User: The target is the copper chaperone CopZ from Eubacteriales, possibly just one domain of it. Where does this antibody Fv sit on it?

Target: MVEAKNSVSMSTRVGGLSDEGGKKEIEHNLMQVDGVQDVQVSLDEKKVTVNFDQTVISNDYILRTLNSLGYSPYIEY

Starting Fv: VH: QVQLQESGPGLVKPSETLSLTCTVSGFSLADYTWHWVRQAPGKGLEWLGVIFGLVTEIYNTPFTSRLTISVDTSKNQFSLKLSSVTAADTAVYYCARGVENALDHWGQGTLVTVSS VL: EIVLTQSPDFQSVTPKEKVTITCRASQSVDSKLHWYQQKPDQSPKLLIKHASTLHSGIPSRFSGSGSGTDFTLTINSLEAEDAATYYCQQSKLYSLTFGQGTKLEIK

Structure prediction before any mutation:
């Protein structure tokens, strides 16, 4: 069976990310989410990049998951 | 009245980085979605990516490794960088505002030619 | 990726006639389908959003219909200024896609 290619890449900057522990926490928890295919975390940029199947899961759910872990998407005024 | 305006070099050498900026007036970049779309000469429209919430980007799959979209809130601008360009990247580049991802405001477009 | 296929690719039409352009999606986009007009050397202009909602400032001779996979743009009494290329665009998926375009010329 040929799987439909509905994958997209989302990147977001997050607050609260300061060390390898936070990086591993994000990687571990997001890789558990059905529809997530890959997670890359940059400590230098404070950035999380997620490849996911957009027919299985929404970007909103991924952003809410990061928020619930304490790594809220960065919005500063 | 021009509410979105693309700017940047019109000529880029192969293997270099194409860099464009969209200046937005009359809207806050914190609201809506902000898109880049291009059109090769004589061809159709190709969506490149979007930035929203100031910090969240989604890229069209072929461009994931080469494309960066970013925001400068102090200038109310969002920008495109496309690395490792070839002649296939020659196009008119448009910036656009999305509301529920219907693109209701467009810049005038800027032609970028990739030439050796 | 959702592929949008427009029909026809090209049409030469007489003023005052009704024109119909179709857009077929490779999978359901619900009503998340939008129509644009692009005149030569101009940027695209939003005509119809969400399958059937006329965008502000667009003449009432334009209308849209459809849902799921089959959509139609109608120009109910063609005017000379309507000579342009028309594109459909889906936003069901975050990776937006456009149809290949339909070019209308006036006889």
């Amino acid at each position: 069976m040929v799987e439909a290619k509905n994958s997209v890449s989302m990147s977001t900057r997050v607050g609260g990310l300061s060390d390898e522990g936070g990086k591993k926490e994000i990687e571990h928890n997001l890789m558990q989410v059905d529809g997530v295919q890959d997670v890359q975390v940059s400590l230098d940029e404070k950035k999380v990049t997620v490849n996911f199947d957009q027919t299985v899961i929404s970007n909103d759910y991924i952003l809410r998951t990061l928020n619930s872990l304490g790594y809220s998407p960065y919005i500063e005024y | 009245q021009v509410q979105l305006q693309e700017s940047g070099p019109g000529l880029v050498k192969p293997s270099e980085t194409l860099s464009l900026t969209c200046t937005v007036s009359g809207f806050s970049l914190a609201d809506y979605t902000w898109h880049w779309v291009r059109q090769a000469p004589g061809k159709g429209l190709e969506w490149l990516g979007v930035i929203f919430g100031l910090v969240t980007e989604i890229y069209n799959t072929p461009f994931t490794s080469r494309l960066t979209i970013s925001v400068d809130t102090s200038k109310n601008q969002f920008s495109l960088k496309l690395s490792s360009v070839t002649a296939a990247d020659t196009a008119v580049y448009y910036c656009a505002r999305g509301v529920e991802n219907a693109l209701d405001h467009w810049g005038q477009g800027t032609l970028v030619t990739v030439s050796s | 990726e959702i592929v949008l296929t427009q029909s026809p690719d090209f049409q030469s039409v007489t003023p005052k006639e009704k024109v119909t352009i179709t857009c077929r999606a490779s999978q359901s986009v619900d009503s998340k389908l939008h129509w644009y007009q692009q005149k030569p050397d101009q940027s695209p202009k939003l005509l119809i959003k969400h399958a059937s909602t006329l965008h502000s400032g667009i003449p009432s001779r334009f209308s849209g219909s459809g849902s799921g996979t089959d959509f139609t743009l109608t120009i109910n009494s063609l005017e000379a200024e309507d000579a342009a290329t028309y594109y459909c665009q889906q936003s069901k998926l975050y990776s937006l896609t456009f149809g290949q375009g339909t070019k209308l010329e006036i006889k």

Model: It sits along a strand and the neighboring surface. Numbering runs sequentially along each chain. In the heavy chain (HC), E57 and Y59 of CDR-H2 pair backbones with target S11 and S9, while HC T56 and I58 cover target M10. In the light chain (LC), CDR-L3 gathers around target Q54. All structures and binding effects here are computed, not measured, and may be mistaken.

User: Does HC V to N at position 55, with I to L at 58, cost us any binding?

Model: No, predicted binding holds, and the start remains the running best. Asparagine trades packing against target R13 and Y74 for hydrogen bonds to T12, R13, P73 and I75. Leucine keeps target M10 and adds V8 and F52. More contacts need not mean a better design.

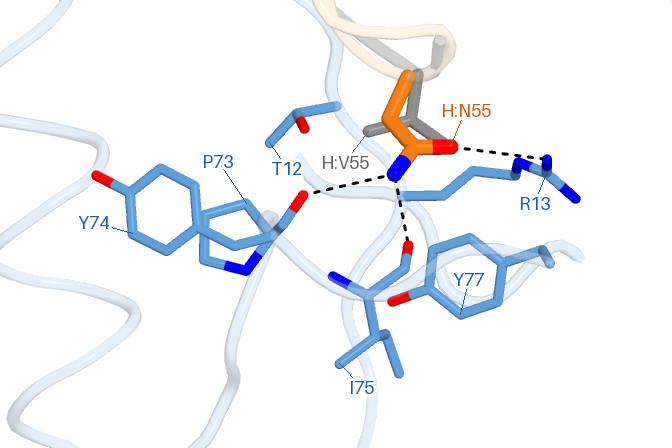
HC V to N at position 55, old side chain gray and new orange, with target T12, R13, P73 and I75 in blue. In every panel, a dashed line is a polar contact in that particular model; some don't hold up in repeat predictions, and the text doesn't count them.

User: Is HC T to I at position 56, with I to Y at 58, an upgrade?

Model: No, a large predicted downgrade, with no reliable placement on the target. Both original residues rest against target M10, where tyrosine may be too bulky.

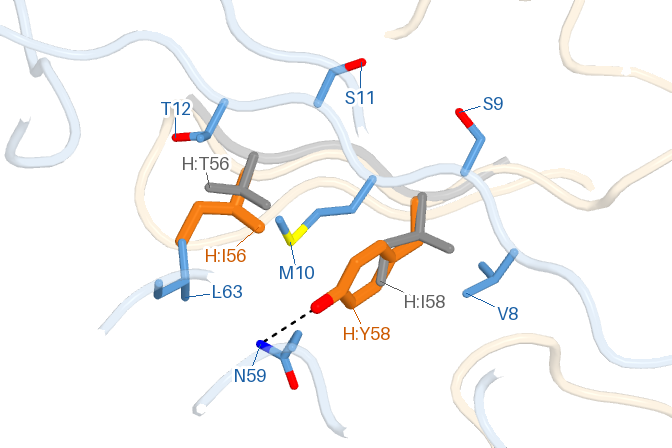
HC T to I at position 56 and I to Y at 58, with target M10 and T12.

User: Does HC T to I at position 56, with Y to N at 59, enhance affinity over the running best?

Model: No, predicted affinity is comparable, so neither is kept. Isoleucine gives up the hydrogen bond to target T12 but meets nonpolar M10, L63 and P73. Asparagine preserves the backbone pairing with target S9. This points to HC Y58 as the previous round's likelier problem.

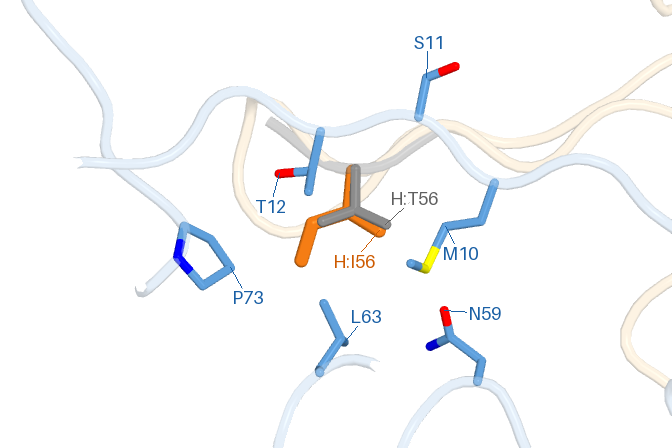
HC T to I at position 56, with target M10, L63 and P73.

User: What happens with HC T to E at position 33 and L to V at 54, plus LC K to Y at 92 and S to D at 95?

Model: Predicted binding improves, and all four join the running best. The contacts don't explain it. HC 33 and LC 92 have no lasting contact, and HC V54 only grazes target R13. LC 95 loses its hydrogen bond to target Q54, as does LC E1 to target N6.

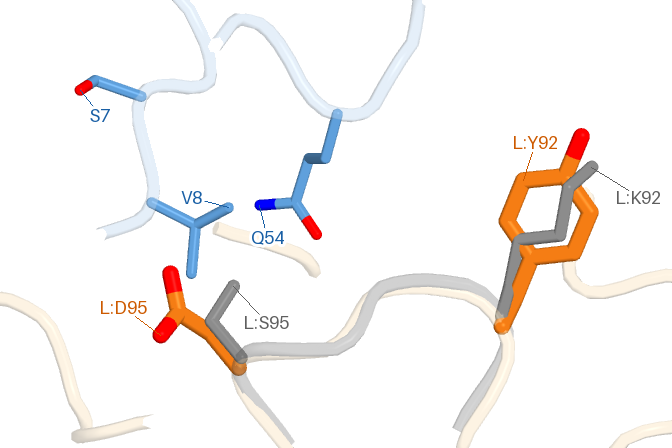
LC S to D at position 95 and K to Y at 92, with target S7, V8 and Q54.

User: Does HC E to R at position 57, with LC Y to R at 94, cost us anything?

Model: Yes, predicted binding falls sharply, leaving the pose uncertain. LC Y94 lies against target V8, F52, Q54 and N59, a partly nonpolar patch that may suit charged arginine poorly, though either change could be responsible.

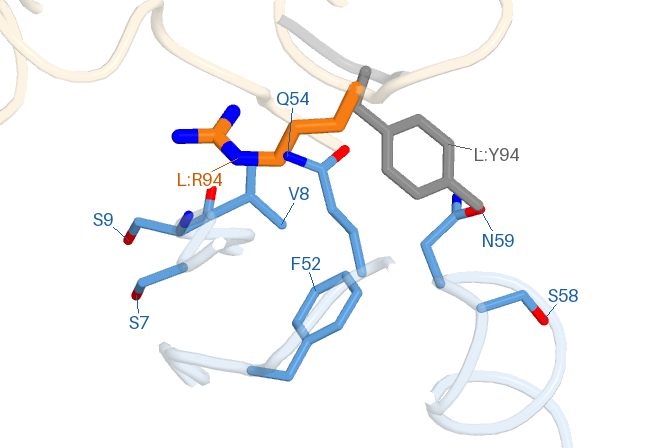
LC Y to R at position 94, overlaid on the earlier pose, with target V8, F52 and Q54.

User: Is HC Y to Q at position 59, with LC Y to I at 94, an upgrade?

Model: No, a predicted downgrade. Isoleucine keeps much of the packing but loses target V8 and the hydrogen bonds to target N59, suggesting tyrosine's reach and hydroxyl help. HC 59 stays marginal, while HC V55 loses the running best's backbone bond to target R13.

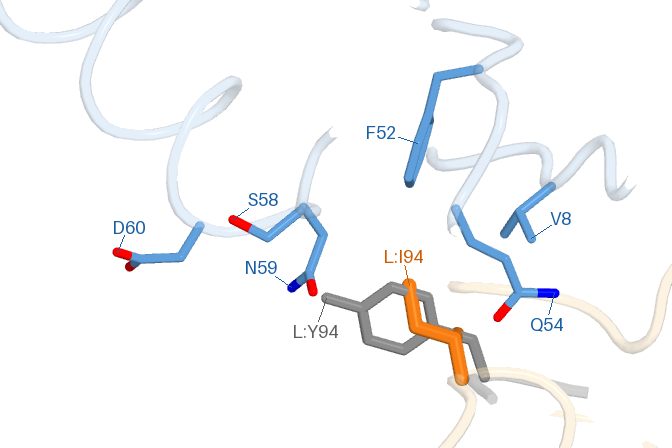
LC Y to I at position 94, with target F52, Q54 and N59.

User: Does HC V to I at position 55, with LC L to V at 93, enhance affinity?

Model: No, it is modelled as comparable, and the running best stands. Isoleucine loses the backbone bond to target R13 but adds packing against P73 and I75, perhaps an even trade. LC V93 still meets target Q54.

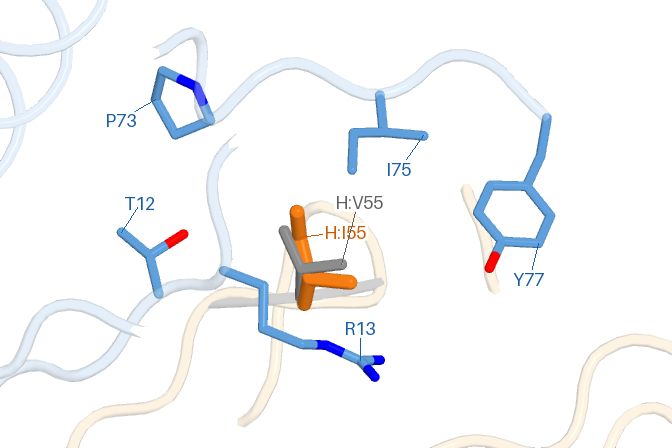
HC V to I at position 55, with target R13, P73 and I75.

User: What if we go with HC T to V at position 56 and I to V at 58, plus LC L to Q at 93 and D to P at 95?

Model: Predicted binding gets weaker. HC V56 reaches target L63 but has no hydroxyl for T12, and the shorter HC V58 loses target N59. LC Q93 keeps target Q54, LC P95 has no stable contact, and HC V55 loses its backbone bond. Small losses may be adding up.

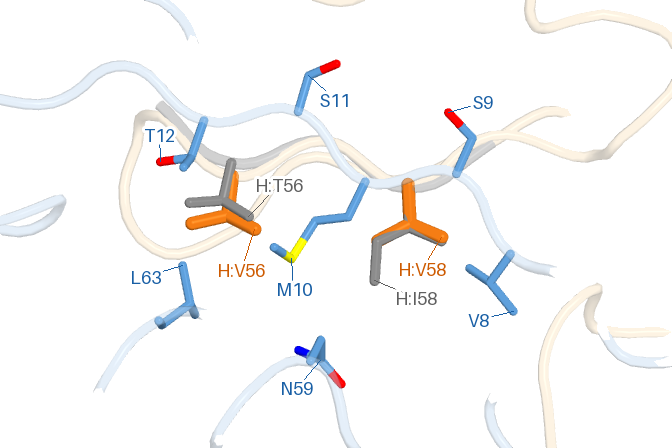
HC T to V at position 56 and I to V at 58, with target M10, T12 and N59.

User: Is there a cost to HC F to I at position 52, V to Q at 55 and T to N at 56, plus LC L to T at 93?

Model: Yes, a large predicted loss, with no dependable pose. HC V55 and T56 sit against target R13, M10 and T12, and more polar amides may be costly to bury there.

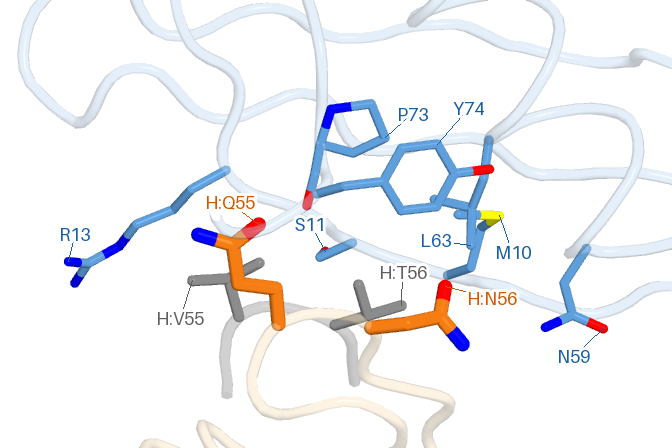
HC V to Q at position 55 and T to N at 56, with target M10 and R13.

User: Is HC I to R at position 58, with LC Y to L at 94, an upgrade?

Model: No, a steep computed downgrade, without a convincing complex. Arginine probably brings charge against nonpolar target M10, and leucine cannot replace tyrosine's hydrogen bonds to target N59.

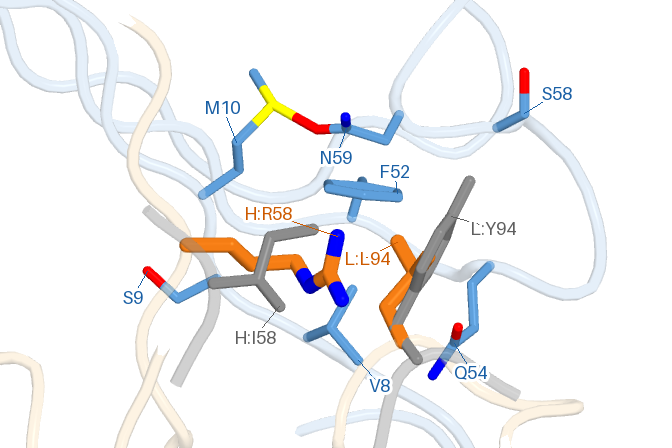
LC Y to L at position 94 and HC I to R at 58, with target M10, F52 and N59.

User: Does HC E to D at position 100, with LC D to S at 30, enhance affinity?

Model: Yes, predicted affinity is enhanced, and both carry forward. Neither position steadily touches the target before or after, so any effect is presumably indirect.

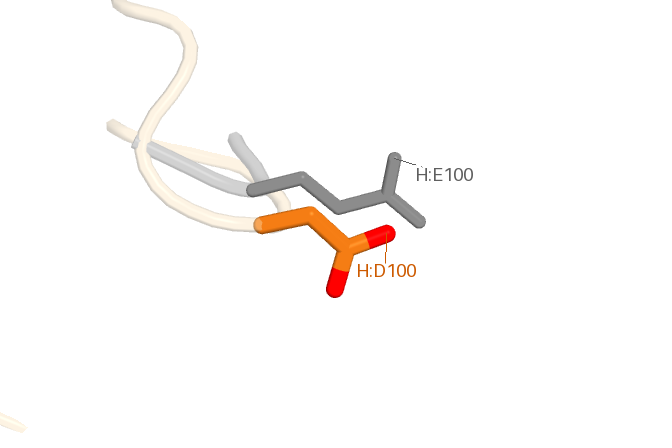
HC E to D at position 100, with no target residue near enough to draw.

User: What happens with HC G to L at position 53 and E to T at 57?

Model: Binding is expected to weaken. Leucine reaches target Y74 and threonine keeps the pairing with target S11, but HC V55 loses its backbone bond to target R13. Glycine may allow a loop shape that leucine resists.

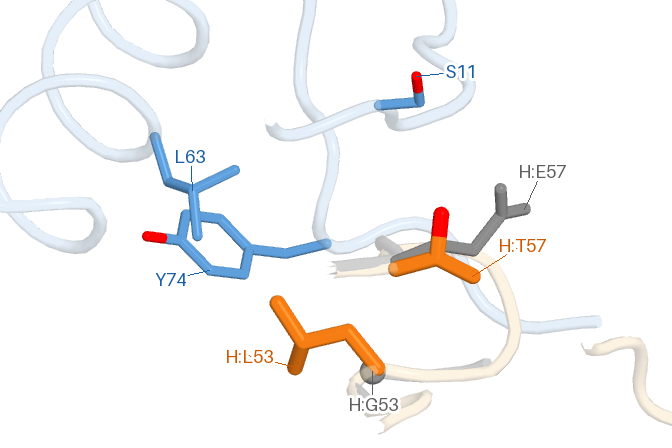
HC G to L at position 53 and E to T at 57, with target S11 and Y74.

User: Does HC V to Y at position 54, with L to F at 103, cost us anything?

Model: No, it gains predicted binding and becomes the running best. Where valine has no steady partner, tyrosine rests against target Y77. HC T73 also gains target Y77, and HC V55 gains target I75. The aromatic pairing is a plausible cause, though HC F103 could help without direct contact.

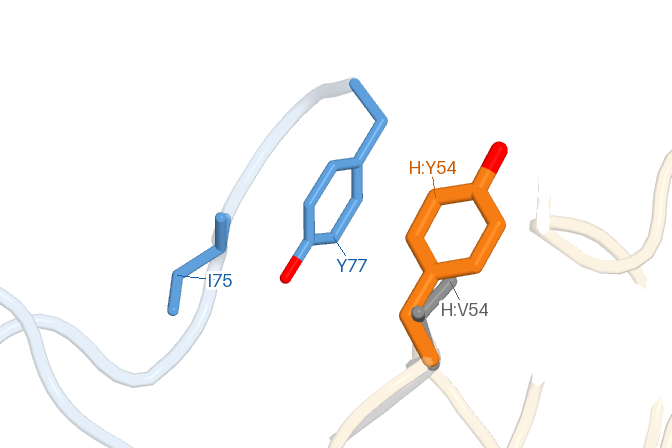
HC V to Y at position 54, with target I75 and Y77.

User: Is HC F to N at position 52, with V to H at 55, an upgrade?

Model: No, a major predicted downgrade. Asparagine swaps packing against target L63 for a backbone bond to Y77, and histidine leaves target I75 for Y77. HC Y54 shifts to target Y74 and E76, while HC T56 loses packing against target T12 and L63. The loop seems pulled from its nonpolar seat.

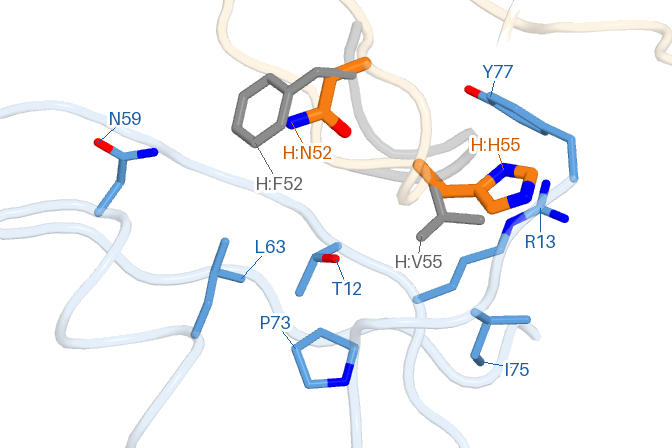
HC F to N at position 52 and V to H at 55, with target L63, I75 and Y77.

User: Does HC T to S at position 56, with LC Y to Q at 94, enhance affinity?

Model: No, predicted affinity is greatly diminished, and the placement is unclear. Serine lacks the methyl that probably helps threonine fit target M10 and L63, and glutamine removes the ring beside target V8.

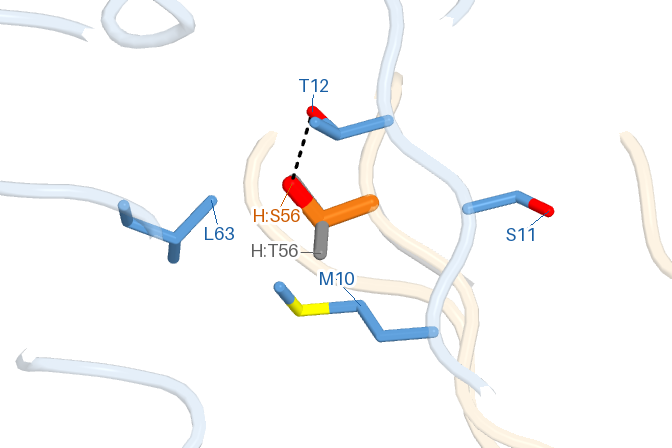
HC T to S at position 56, with target M10, T12 and L63.

User: What happens with HC Y to P at position 54 and LC L to Q at 93?

Model: Modelled binding gets much weaker. Proline only brushes target I75 and Y77, although HC V55 picks up the latter. Glutamine retains target Q54, so the lost ring or proline's rigid backbone seems likelier to blame.

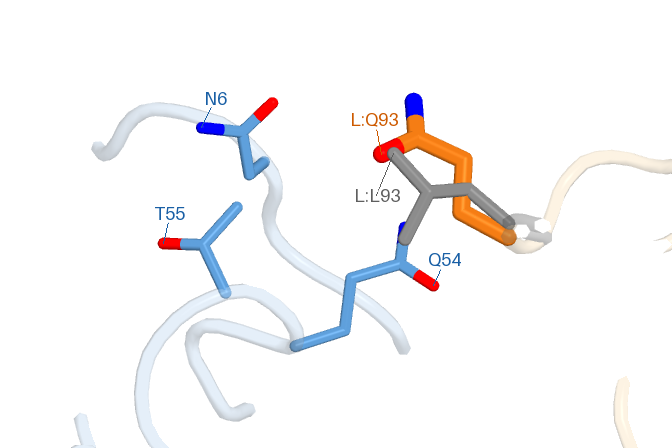
LC L to Q at position 93, with target N6, Q54 and T55.

User: Do we lose binding with HC F to R at position 52 and E to D at 57, plus LC L to N at 93 and Y to R at 94?

Model: Yes, a heavy loss is predicted, with no trustworthy pose. Arginines replace the rings against target L63 and V8, plausibly putting charge on nonpolar surfaces, though no change is isolated.

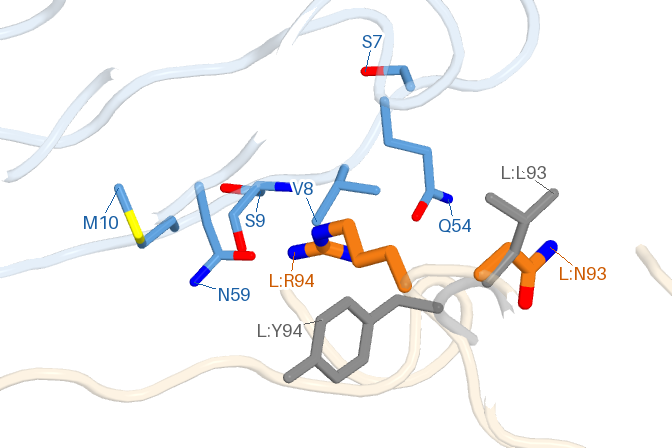
LC L to N at position 93 and Y to R at 94, overlaid on the earlier pose, with target V8 and Q54.

User: Which design is best overall?

Model: The one carrying HC E33, Y54, D100 and F103 with LC S30, Y92 and D95. It is predicted to bind far better than the start, with moderate confidence in its interface.

Final Fv: VH: QVQLQESGPGLVKPSETLSLTCTVSGFSLADYEWHWVRQAPGKGLEWLGVIFGYVTEIYNTPFTSRLTISVDTSKNQFSLKLSSVTAADTAVYYCARGVDNAFDHWGQGTLVTVSS VL: EIVLTQSPDFQSVTPKEKVTITCRASQSVSSKLHWYQQKPDQSPKLLIKHASTLHSGIPSRFSGSGSGTDFTLTINSLEAEDAATYYCQQSYLYDLTFGQGTKLEIK

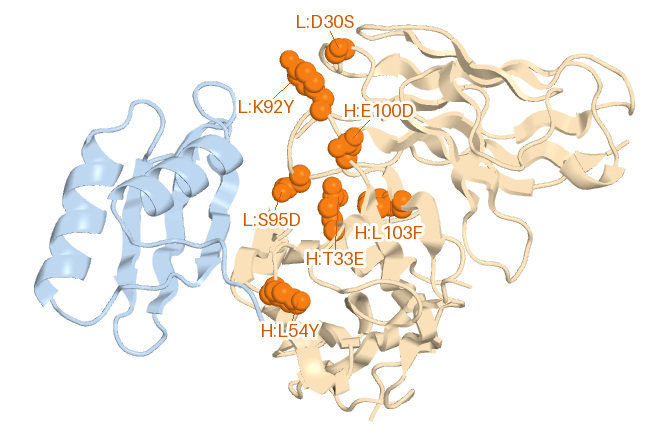
The final complex, target pale blue and binder pale orange, with side chains that differ from the start as orange spheres.

User: What does this target want from a binder?

Model: The predictions favor a CDR-H2 that pairs with the target strand, the backbones of HC V55 and E57 meeting target R13 and S11. Over target M10, they favor threonine or isoleucine at HC 56 and isoleucine or leucine at HC 58. They also favor aromatic rings: HC F52 against target L63, HC Y54 against target Y77, and LC Y94 against target V8, its backbone bonded to target Q54. HC 55 appears to tolerate asparagine or isoleucine, and LC 93 valine.

They disfavor designs that replace those rings, put arginine or tyrosine at HC 58, shrink HC 56 to serine, or constrain the loop at HC 53 or 54. Every round combines changes, so these single-position preferences remain inferences.